# Design review of a nanobody against acylphosphatase

The target is acylphosphatase from Percomorphaceae.

Target sequence: MSADDSAGSNLVSVDFEVFGHVQGVCFRMYTEKEGLRLGLVGWVKNTYKGTVVGQVQGPANMVEEMKVWLSKEGSPTSRITRASFTNQRTIDKLELSGFKTRF

Starting nanobody, numbered sequentially along the chain: QVQLQESGGGLVQAGGSLRLSCAASGITGSIVNMAWYRQTPGKQRERIAIIYSSGETLYVDSVKGRFTISRDDAKNTMYLQMNSLIPEDTAVYYCNLLLRSGGTYENFWGRGTQVTVSS

This is the structural model for those sequences.
């Protein structure tokens, strides 16, 4: 079954903040693409302090893969120094739809 | 303080081999992965090989079959065996460590070691 067939599996929600050279490098667009590829929902936005923040939700194993991507890969020209993940929690159902850039 | 020290670089003729080492010290938390990058003047740093805590490895196409990443967990040391070297492999090679501490993932870098492949 696909990663999004999570009947009986934990769904999780986590907030993230990504530090480095992560604005002006299409980071948000690639975050949307990767989130959708992994079957996740969420949102992503630039902050005025130069970081990228957001939230991802989905099967726990796919959220763990997304954490590594947000910490290491990002967009082709980004340079990630660190990523912080907070407010991780189990959820009964997805609270968001799609994966969207916010402003 | 996490520190990464590369060694094993140098001058080698085309077709030759080198083995790079990266010794890690001061690790606090869990290793997520370790990787080798390289950079030529005027270009962006390129990740060429990565090894995950699971032992899984991935390589870029330009080094597949020629380079092998490995690690010795007892020594907190990662290696890059480089065979069949070509002049295009000339670069500064950097060790990289992704470390998890609680909810934070952080990248650490070595200072780099020069590899020069002469024709």
């Amino acid at each position: 079954m696909s990663a999004d067939d999570s009947a009986g599996s934990n769904l999780v929600s986590v907030d993230f903040e990504v530090f480095g050279h992560v604005q002006g490098v299409c980071f948000r667009m690639y975050t949307e693409k990767e989130g959708l590829r992994l079957g996740l929902v969420g949102w992503v936005k630039n902050t005025y302090k130069g970081t990228v923040v957001g939230q991802v939700q989905g099967p726990a194993n796919m959220v763990e893969e997304m954490k590594v991507w947000l910490s290491k890969e990002g967009s082709p020209t980004s340079r990630i120094t660190r990523a912080s993940f907070t407010n991780q929690r189990t959820i009964d159902k997805l609270e968001l739809s799609g994966f969207k850039t916010r402003f | 303080q996490v520190q990464l020290q590369e060694s094993g670089g140098g001058l080698v003729q085309a077709g030759g081999s080198l083995r790079l080492s990266c010794a890690a010290s001061g690790i606090t938390g869990s290793i997520v992965n370790m990787a080798w990058y390289r950079q030529t003047p005027g270009k962006q740093r390129e990740r060429i090989a990565i090894i995950y805590s699971s032992g899984e490895t991935l390589y870029v196409d330009s080094v597949k079959g020629r380079f092998t990443i490995s690690r010795d967990d007892a020594k907190n040391t990662m290696y890059l065996q480089m065979n069949s070297l070509i002049p295009e492999d000339t670069a500064v090679y950097y060790c990289n460590l992704l470390l998890r501490s609680g909810g934070t993932y952080e990248n650490f870098w070595g200072r780099g070691t020069q590899v020069t492949v002469s024709s």

All structures and binding outcomes here are computed, and none is measured.

1. The first candidate carries T104I in CDR3, where threonine hydrogen-bonds to target S84. According to the prediction, the edit makes the binder better at holding the target. Isoleucine rests against S84, and binder N33 gains packing against target K72. Covering this target strand with a larger nonpolar side chain is probably worth more than the hydrogen bond. This candidate becomes the reference, the best design so far, on which new edits are made and judged.

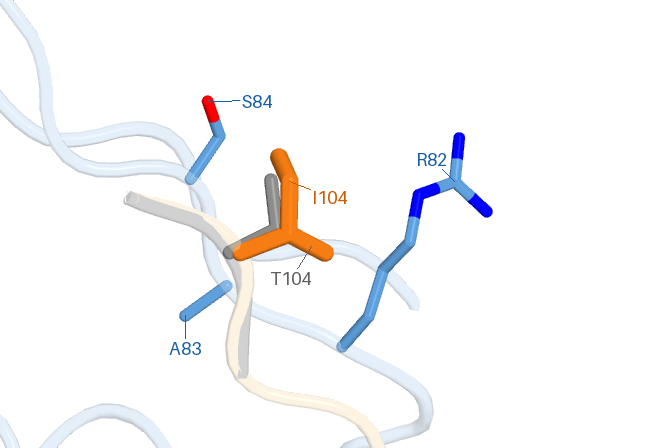
T104I beside target R82, A83 and S84, with the old side chain gray, the new one orange and target residues blue. These views use one predicted model apiece and draw its polar contacts as dashes; the text follows the consensus of the predictions, so the two can differ.

2. E56R/G103T changes a CDR2 glutamate with no lasting target contact and a CDR3 glycine whose backbone hydrogen-bonds to that of target F85. The variant is predicted to bind worse and is dropped. R56 finds no partner, T103 keeps the backbone bond, and binder Y105 loses contact with target K67. Either edit could be responsible.

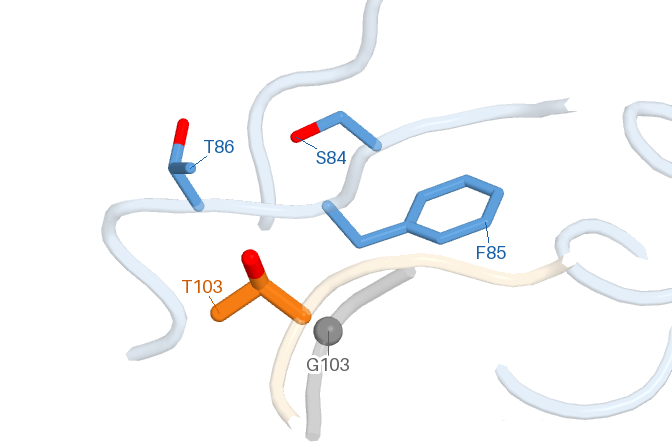
G103T beside target S84, F85 and T86.

3. G103T alone replaces the glycine paired with the backbone of target F85. Its modelled binding underperforms the reference. The backbone bond persists and binder Q44 gains contact with target T77, so the contacts do not explain the loss. In this setting, threonine is enough to do harm without E56R.

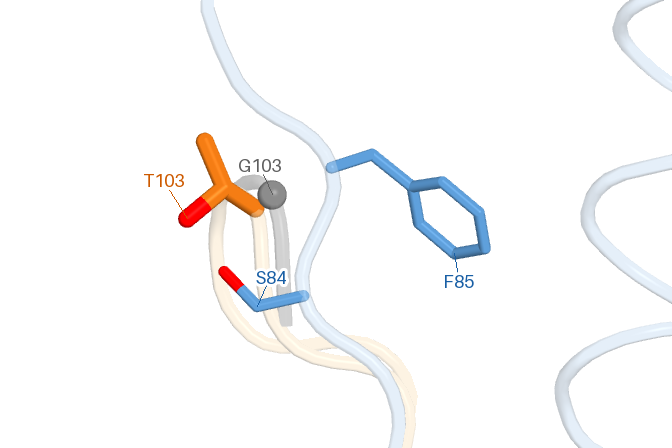
G103T beside target S84 and F85.

4. G103T/N107P adds to that edit the replacement of a CDR3 asparagine that hydrogen-bonds to the target backbone at S71, I80 and T81. The binder is now expected to bind more readily, and both edits enter the reference. P107 gives up those bonds and lies against target K72, while T103 adds packing against target F85 and T86. In the binder framework, Y37 hydrogen-bonds to target E73 and Q44 meets target P76, although R47 loses its salt bridge to E73. Since G103T alone is unfavorable, proline makes the difference, perhaps by stiffening the loop and reseating the binder.

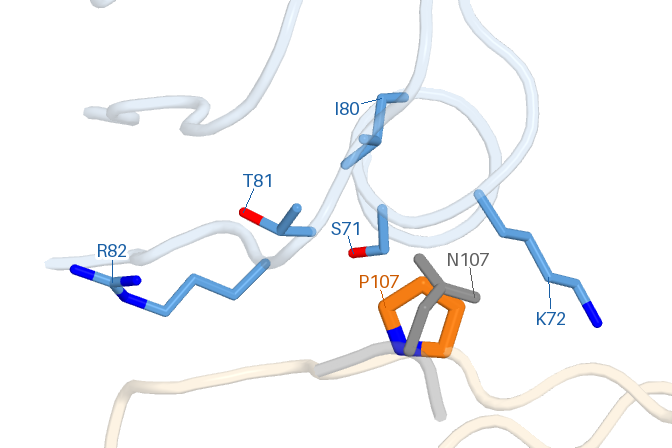
N107P among target S71, K72, I80, T81 and R82.

5. T103S/P107S replaces the threonine against target F85 and T86 and the proline against target K72. The computed grip is far looser than before. S103 keeps the backbone bond and adds a hydrogen bond to target S84, but loses its packing; S107 still touches K72. A more flexible loop may be the cause, though the two edits are not separated.

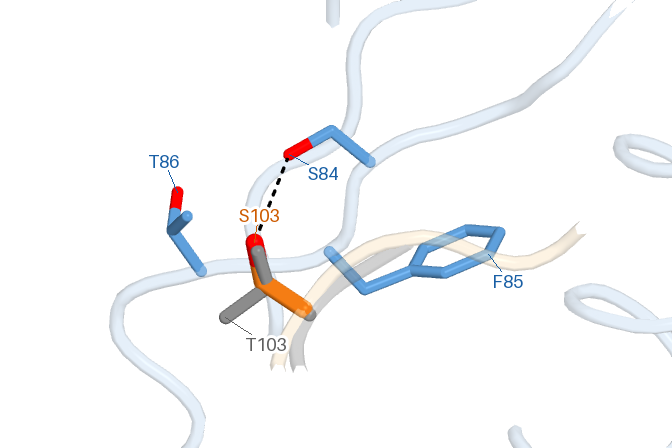
T103S beside target S84, F85 and T86.

6. V32P alters a CDR1 valine that only grazes target V68. In the prediction it appears inconsequential for binding, and it is not kept. P32 has no stable contact. Binder I50 and L58 gain contacts with target V68 and E65, while binder L98, Y105 and E106 lose theirs with target V68, K67 and R82, respectively. The gains and losses may cancel.

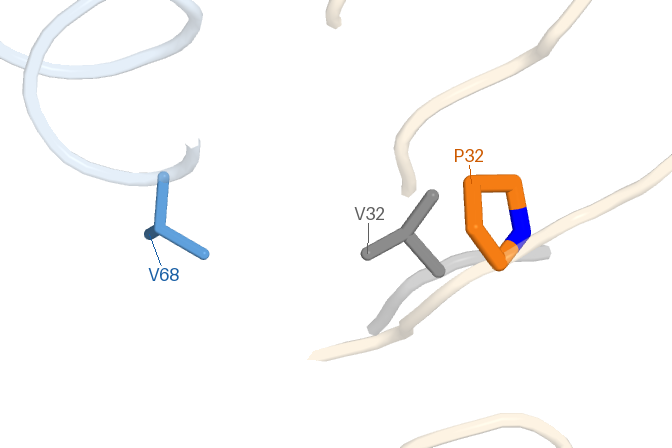
V32P beside target V68.

7. P107H puts histidine in place of the proline lying against target K72. According to the prediction, this makes the binder much worse at holding the target. No reliable bound arrangement emerges, so there are no new contacts to read. The larger ring may fit poorly, or the loop may need proline's constraint.

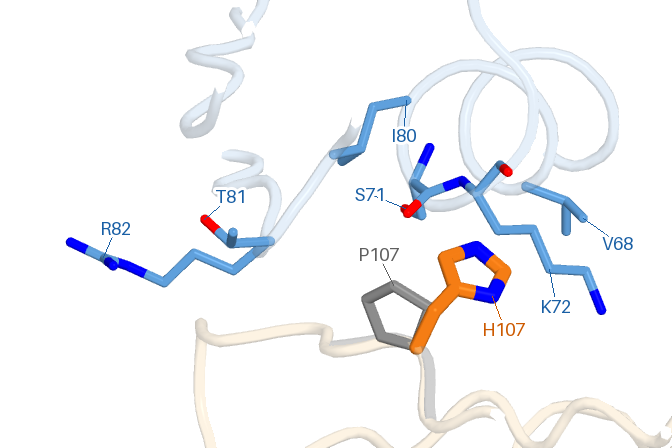
P107H laid onto the earlier design's pose, near target S71, K72, I80 and T81.

8. N33V/E56R changes a CDR1 asparagine hydrogen-bonded to target K72 and the CDR2 glutamate that still lacks a partner. The variant is a keeper, predicted to bind better, and becomes the reference. V33 meets target V68, and R56 forms a salt bridge with target E65, which loses its hydrogen bond to binder Y52. Binder Y37 gains a bond to target K72, and binder R47 recovers its bridge to target E73, though close to the like charge of K72. Both nonpolar contact and charge matching plausibly suit this helix, but neither edit can take sole credit.

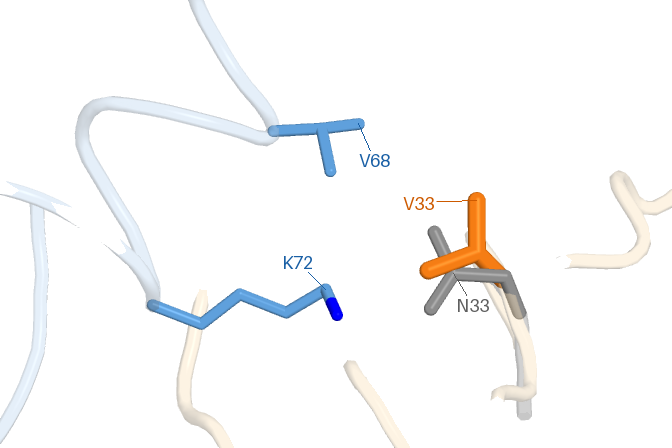
N33V beside target V68 and K72.

9. I50D replaces a CDR2 isoleucine in marginal contact with target V68 and K72. Its predicted binding outperforms the reference, and the edit is carried forward. D50 only brushes K72, while binder V33 and L98 lose packing against target V68 and K72, respectively. These contacts do not explain the gain; longer-range attraction between aspartate and K72 is one possibility.

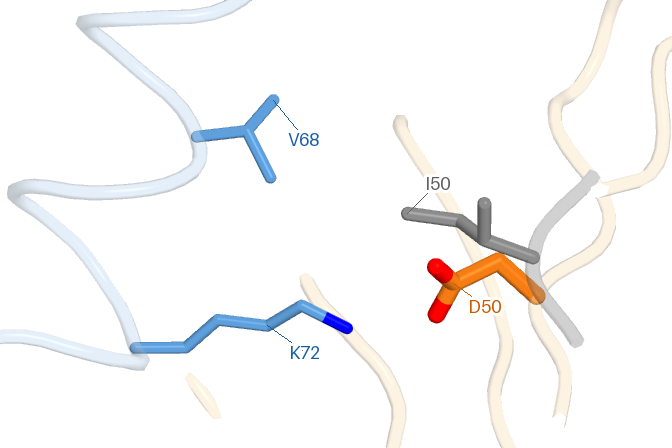
I50D beside target V68 and K72.

10. L98D places a charge where a CDR3 leucine covers target V68 and S71. The binder is now expected to bind far less readily. D98 hydrogen-bonds to S71, and binder V33 and P107 pick up contacts with V68 and S71, respectively. These probably cannot repay the loss of leucine's packing and the cost of removing water from a carboxylate.

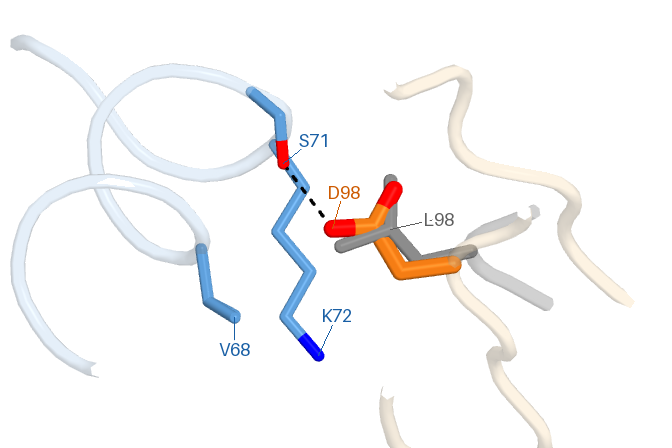
L98D beside target V68, S71 and K72.

11. T103G/P107N restores two starting residues, removing the threonine against target F85 and T86 and the proline against target K72 and T81. The modelled grip is looser than before. N107 regains its bonds to the target backbone, but binder Y37 loses its bond to target E73, and binder Q44 and L98 part from target P76 and V68. This supports the idea that the threonine and proline pair helps seat the wider interface.

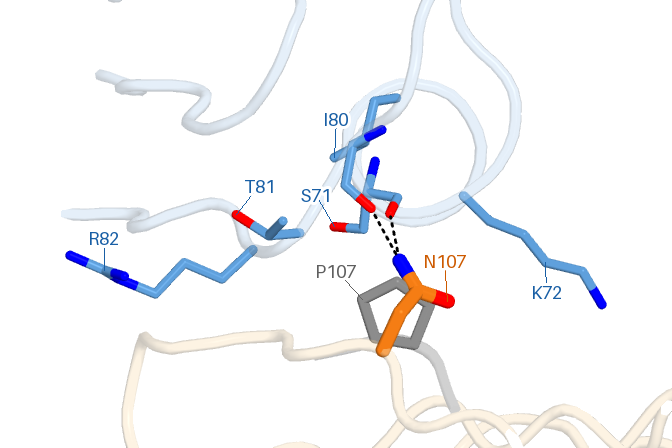
P107N among target S71, K72, I80, T81 and R82.

12. Y105E/P107K replaces a CDR3 tyrosine lying across target K67, S71 and F85, along with the proline against target K72 and T81. The pair appears strongly detrimental to predicted binding. E105 keeps the backbone bond to target A83 and hydrogen-bonds to S71, but loses K67; K107 bonds to the target backbone at K72 and I80. Binder R100 gains a salt bridge to target E64 but sits near the positive K67, and binder Y37 and N96 lose hydrogen bonds. The new polar contacts probably cannot replace the aromatic ring, the proline, or both.

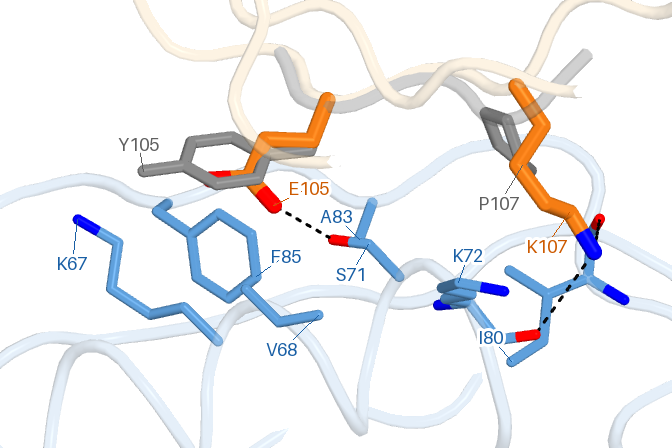
Y105E/P107K among target K67, S71, K72, I80, A83 and F85.

13. R56D/L98Y changes the arginine bridged to target E65 and the leucine on target V68 and S71. The variant is dropped, with far worse computed binding. It has no dependable placement on the target. Aspartate could repel E65 and tyrosine could crowd the helix, but neither explanation is tested alone.

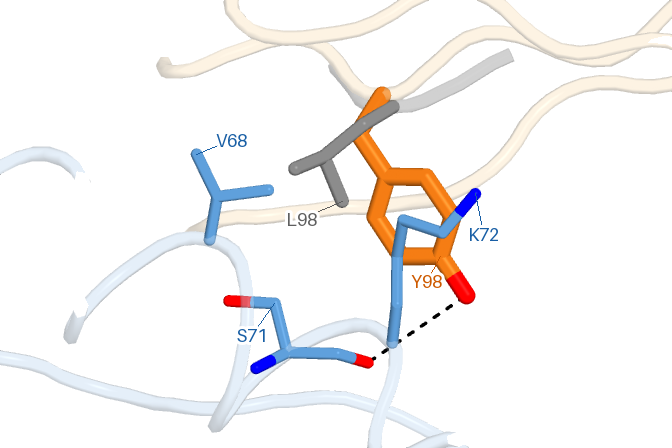
L98Y beside target V68, S71 and K72.

14. T103I exchanges the threonine against target F85 and T86 for a nonpolar branched residue. Its predicted binding parallels the reference, which stays unchanged. I103 keeps the backbone bond to F85 and rests against target S84 and F85. The threonine hydroxyl therefore seems dispensable.

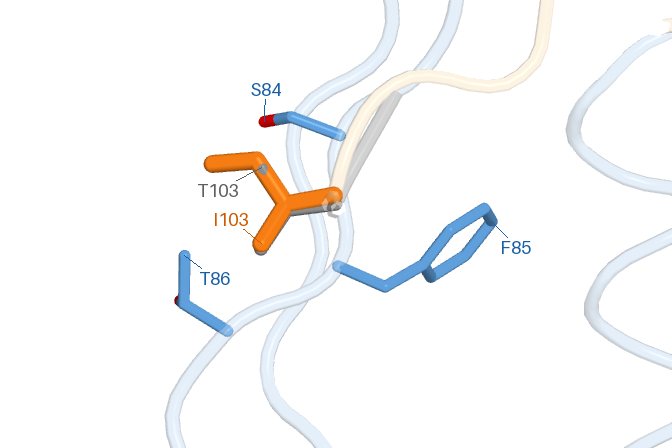
T103I beside target S84, F85 and T86.

15. Y52R/I104L alters a CDR2 tyrosine now without a persistent contact and the isoleucine against target R82 and S84. The binder is expected to bind as before, and neither edit is kept. R52 forms a salt bridge to target E65, while L104 retains only R82. The bridge may add little because binder R56 already engages E65, or a gain may offset a loss.

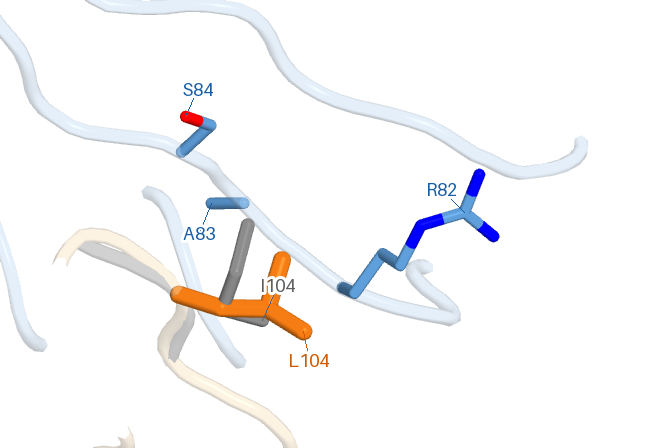
I104L beside target R82, A83 and S84.

16. V33N/I104T reverts a valine that now only skims target V68 and K72, and the isoleucine against target R82 and S84. The computed grip is looser than before. N33 recovers its hydrogen bond to K72, and T104 touches only R82. The result agrees with the first candidate's preference for isoleucine, although position 33 may contribute.

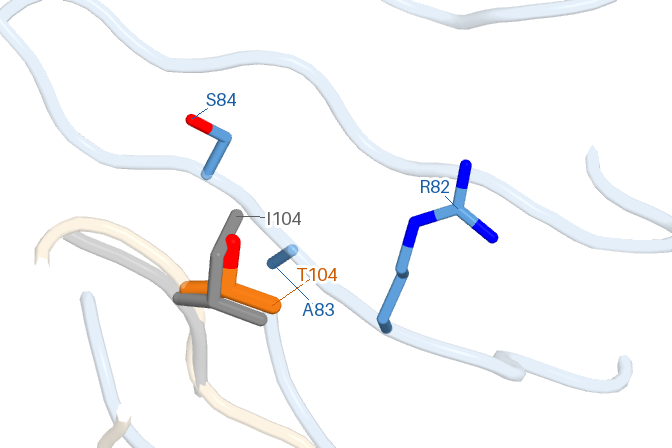
I104T beside target R82, A83 and S84.

17. T103L puts leucine where threonine meets target F85 and T86. According to the prediction, the binder is no better or worse at holding the target, so T103 stays. L103 keeps the backbone bond to F85 without the packing, which suggests that this packing is not essential.

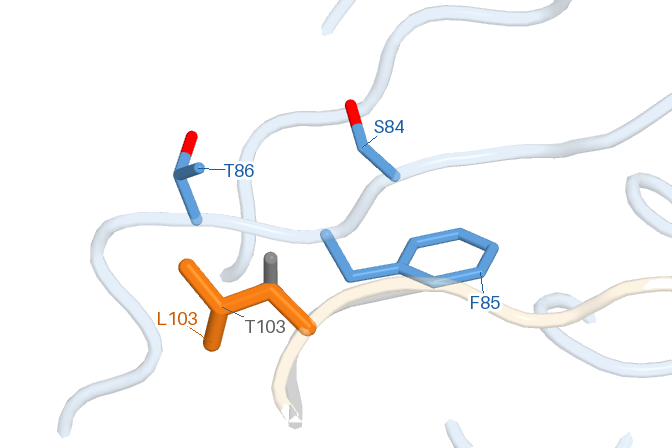
T103L beside target S84, F85 and T86.

18. R56K replaces the arginine salt-bridged to target E65 with another positive residue. The variant brings no predicted gain or loss and is not kept. K56 scarcely reaches E65. A close salt bridge thus seems unnecessary, and any benefit from this position may come from general charge complementarity.

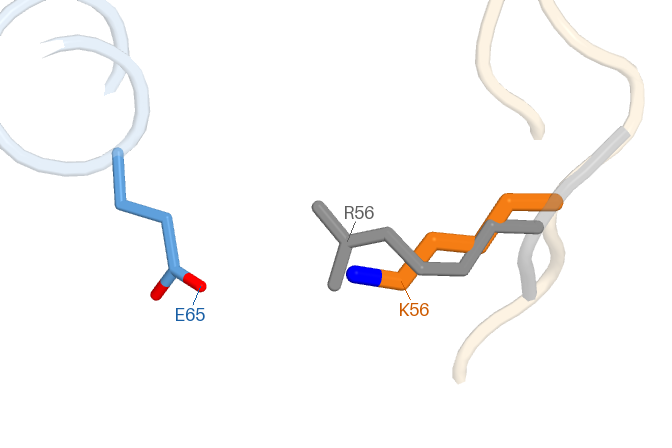
R56K beside target E65.

The best design overall is candidate 9, which carries N33V/I50D/E56R/G103T/T104I/N107P. It is predicted to bind far better than the start, with a confidently modelled interface.

Final sequence: QVQLQESGGGLVQAGGSLRLSCAASGITGSIVVMAWYRQTPGKQRERIADIYSSGRTLYVDSVKGRFTISRDDAKNTMYLQMNSLIPEDTAVYYCNLLLRSGTIYEPFWGRGTQVTVSS

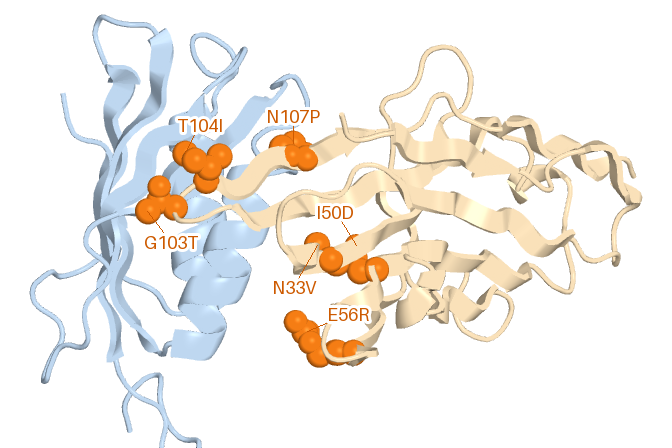
The final complex, with the target pale blue, the binder pale orange and side chains that differ from the start as orange spheres.

The predictions favor a binder whose CDR3 pairs backbone to backbone with target A83 and F85, through binder positions 105 and 103, while covering the neighboring helix. The preferred side chains there are leucine at 98 against target V68 and S71, a nonpolar residue such as isoleucine at 104, and proline at 107. Tyrosine at 105 spans helix and strand and looks worth keeping, though it is only replaced in a paired edit. With P107 present, position 103 accepts threonine, isoleucine or leucine.

Around this core, binder Y37 and N96 hydrogen-bond to target E73 and K72, and binder Q44 and E106 rest against target P76 and R82. The predictions also favor aspartate at binder position 50, and valine at 33 together with arginine or lysine at 56, near target E65.

They disfavor aspartate at 98, histidine at 107 and threonine at 103 alongside N107, as well as the pairs T103S/P107S, Y105E/P107K and R56D/L98Y. Trading CDR3 packing or its proline for extra hydrogen bonds repeatedly gives weaker predicted binding.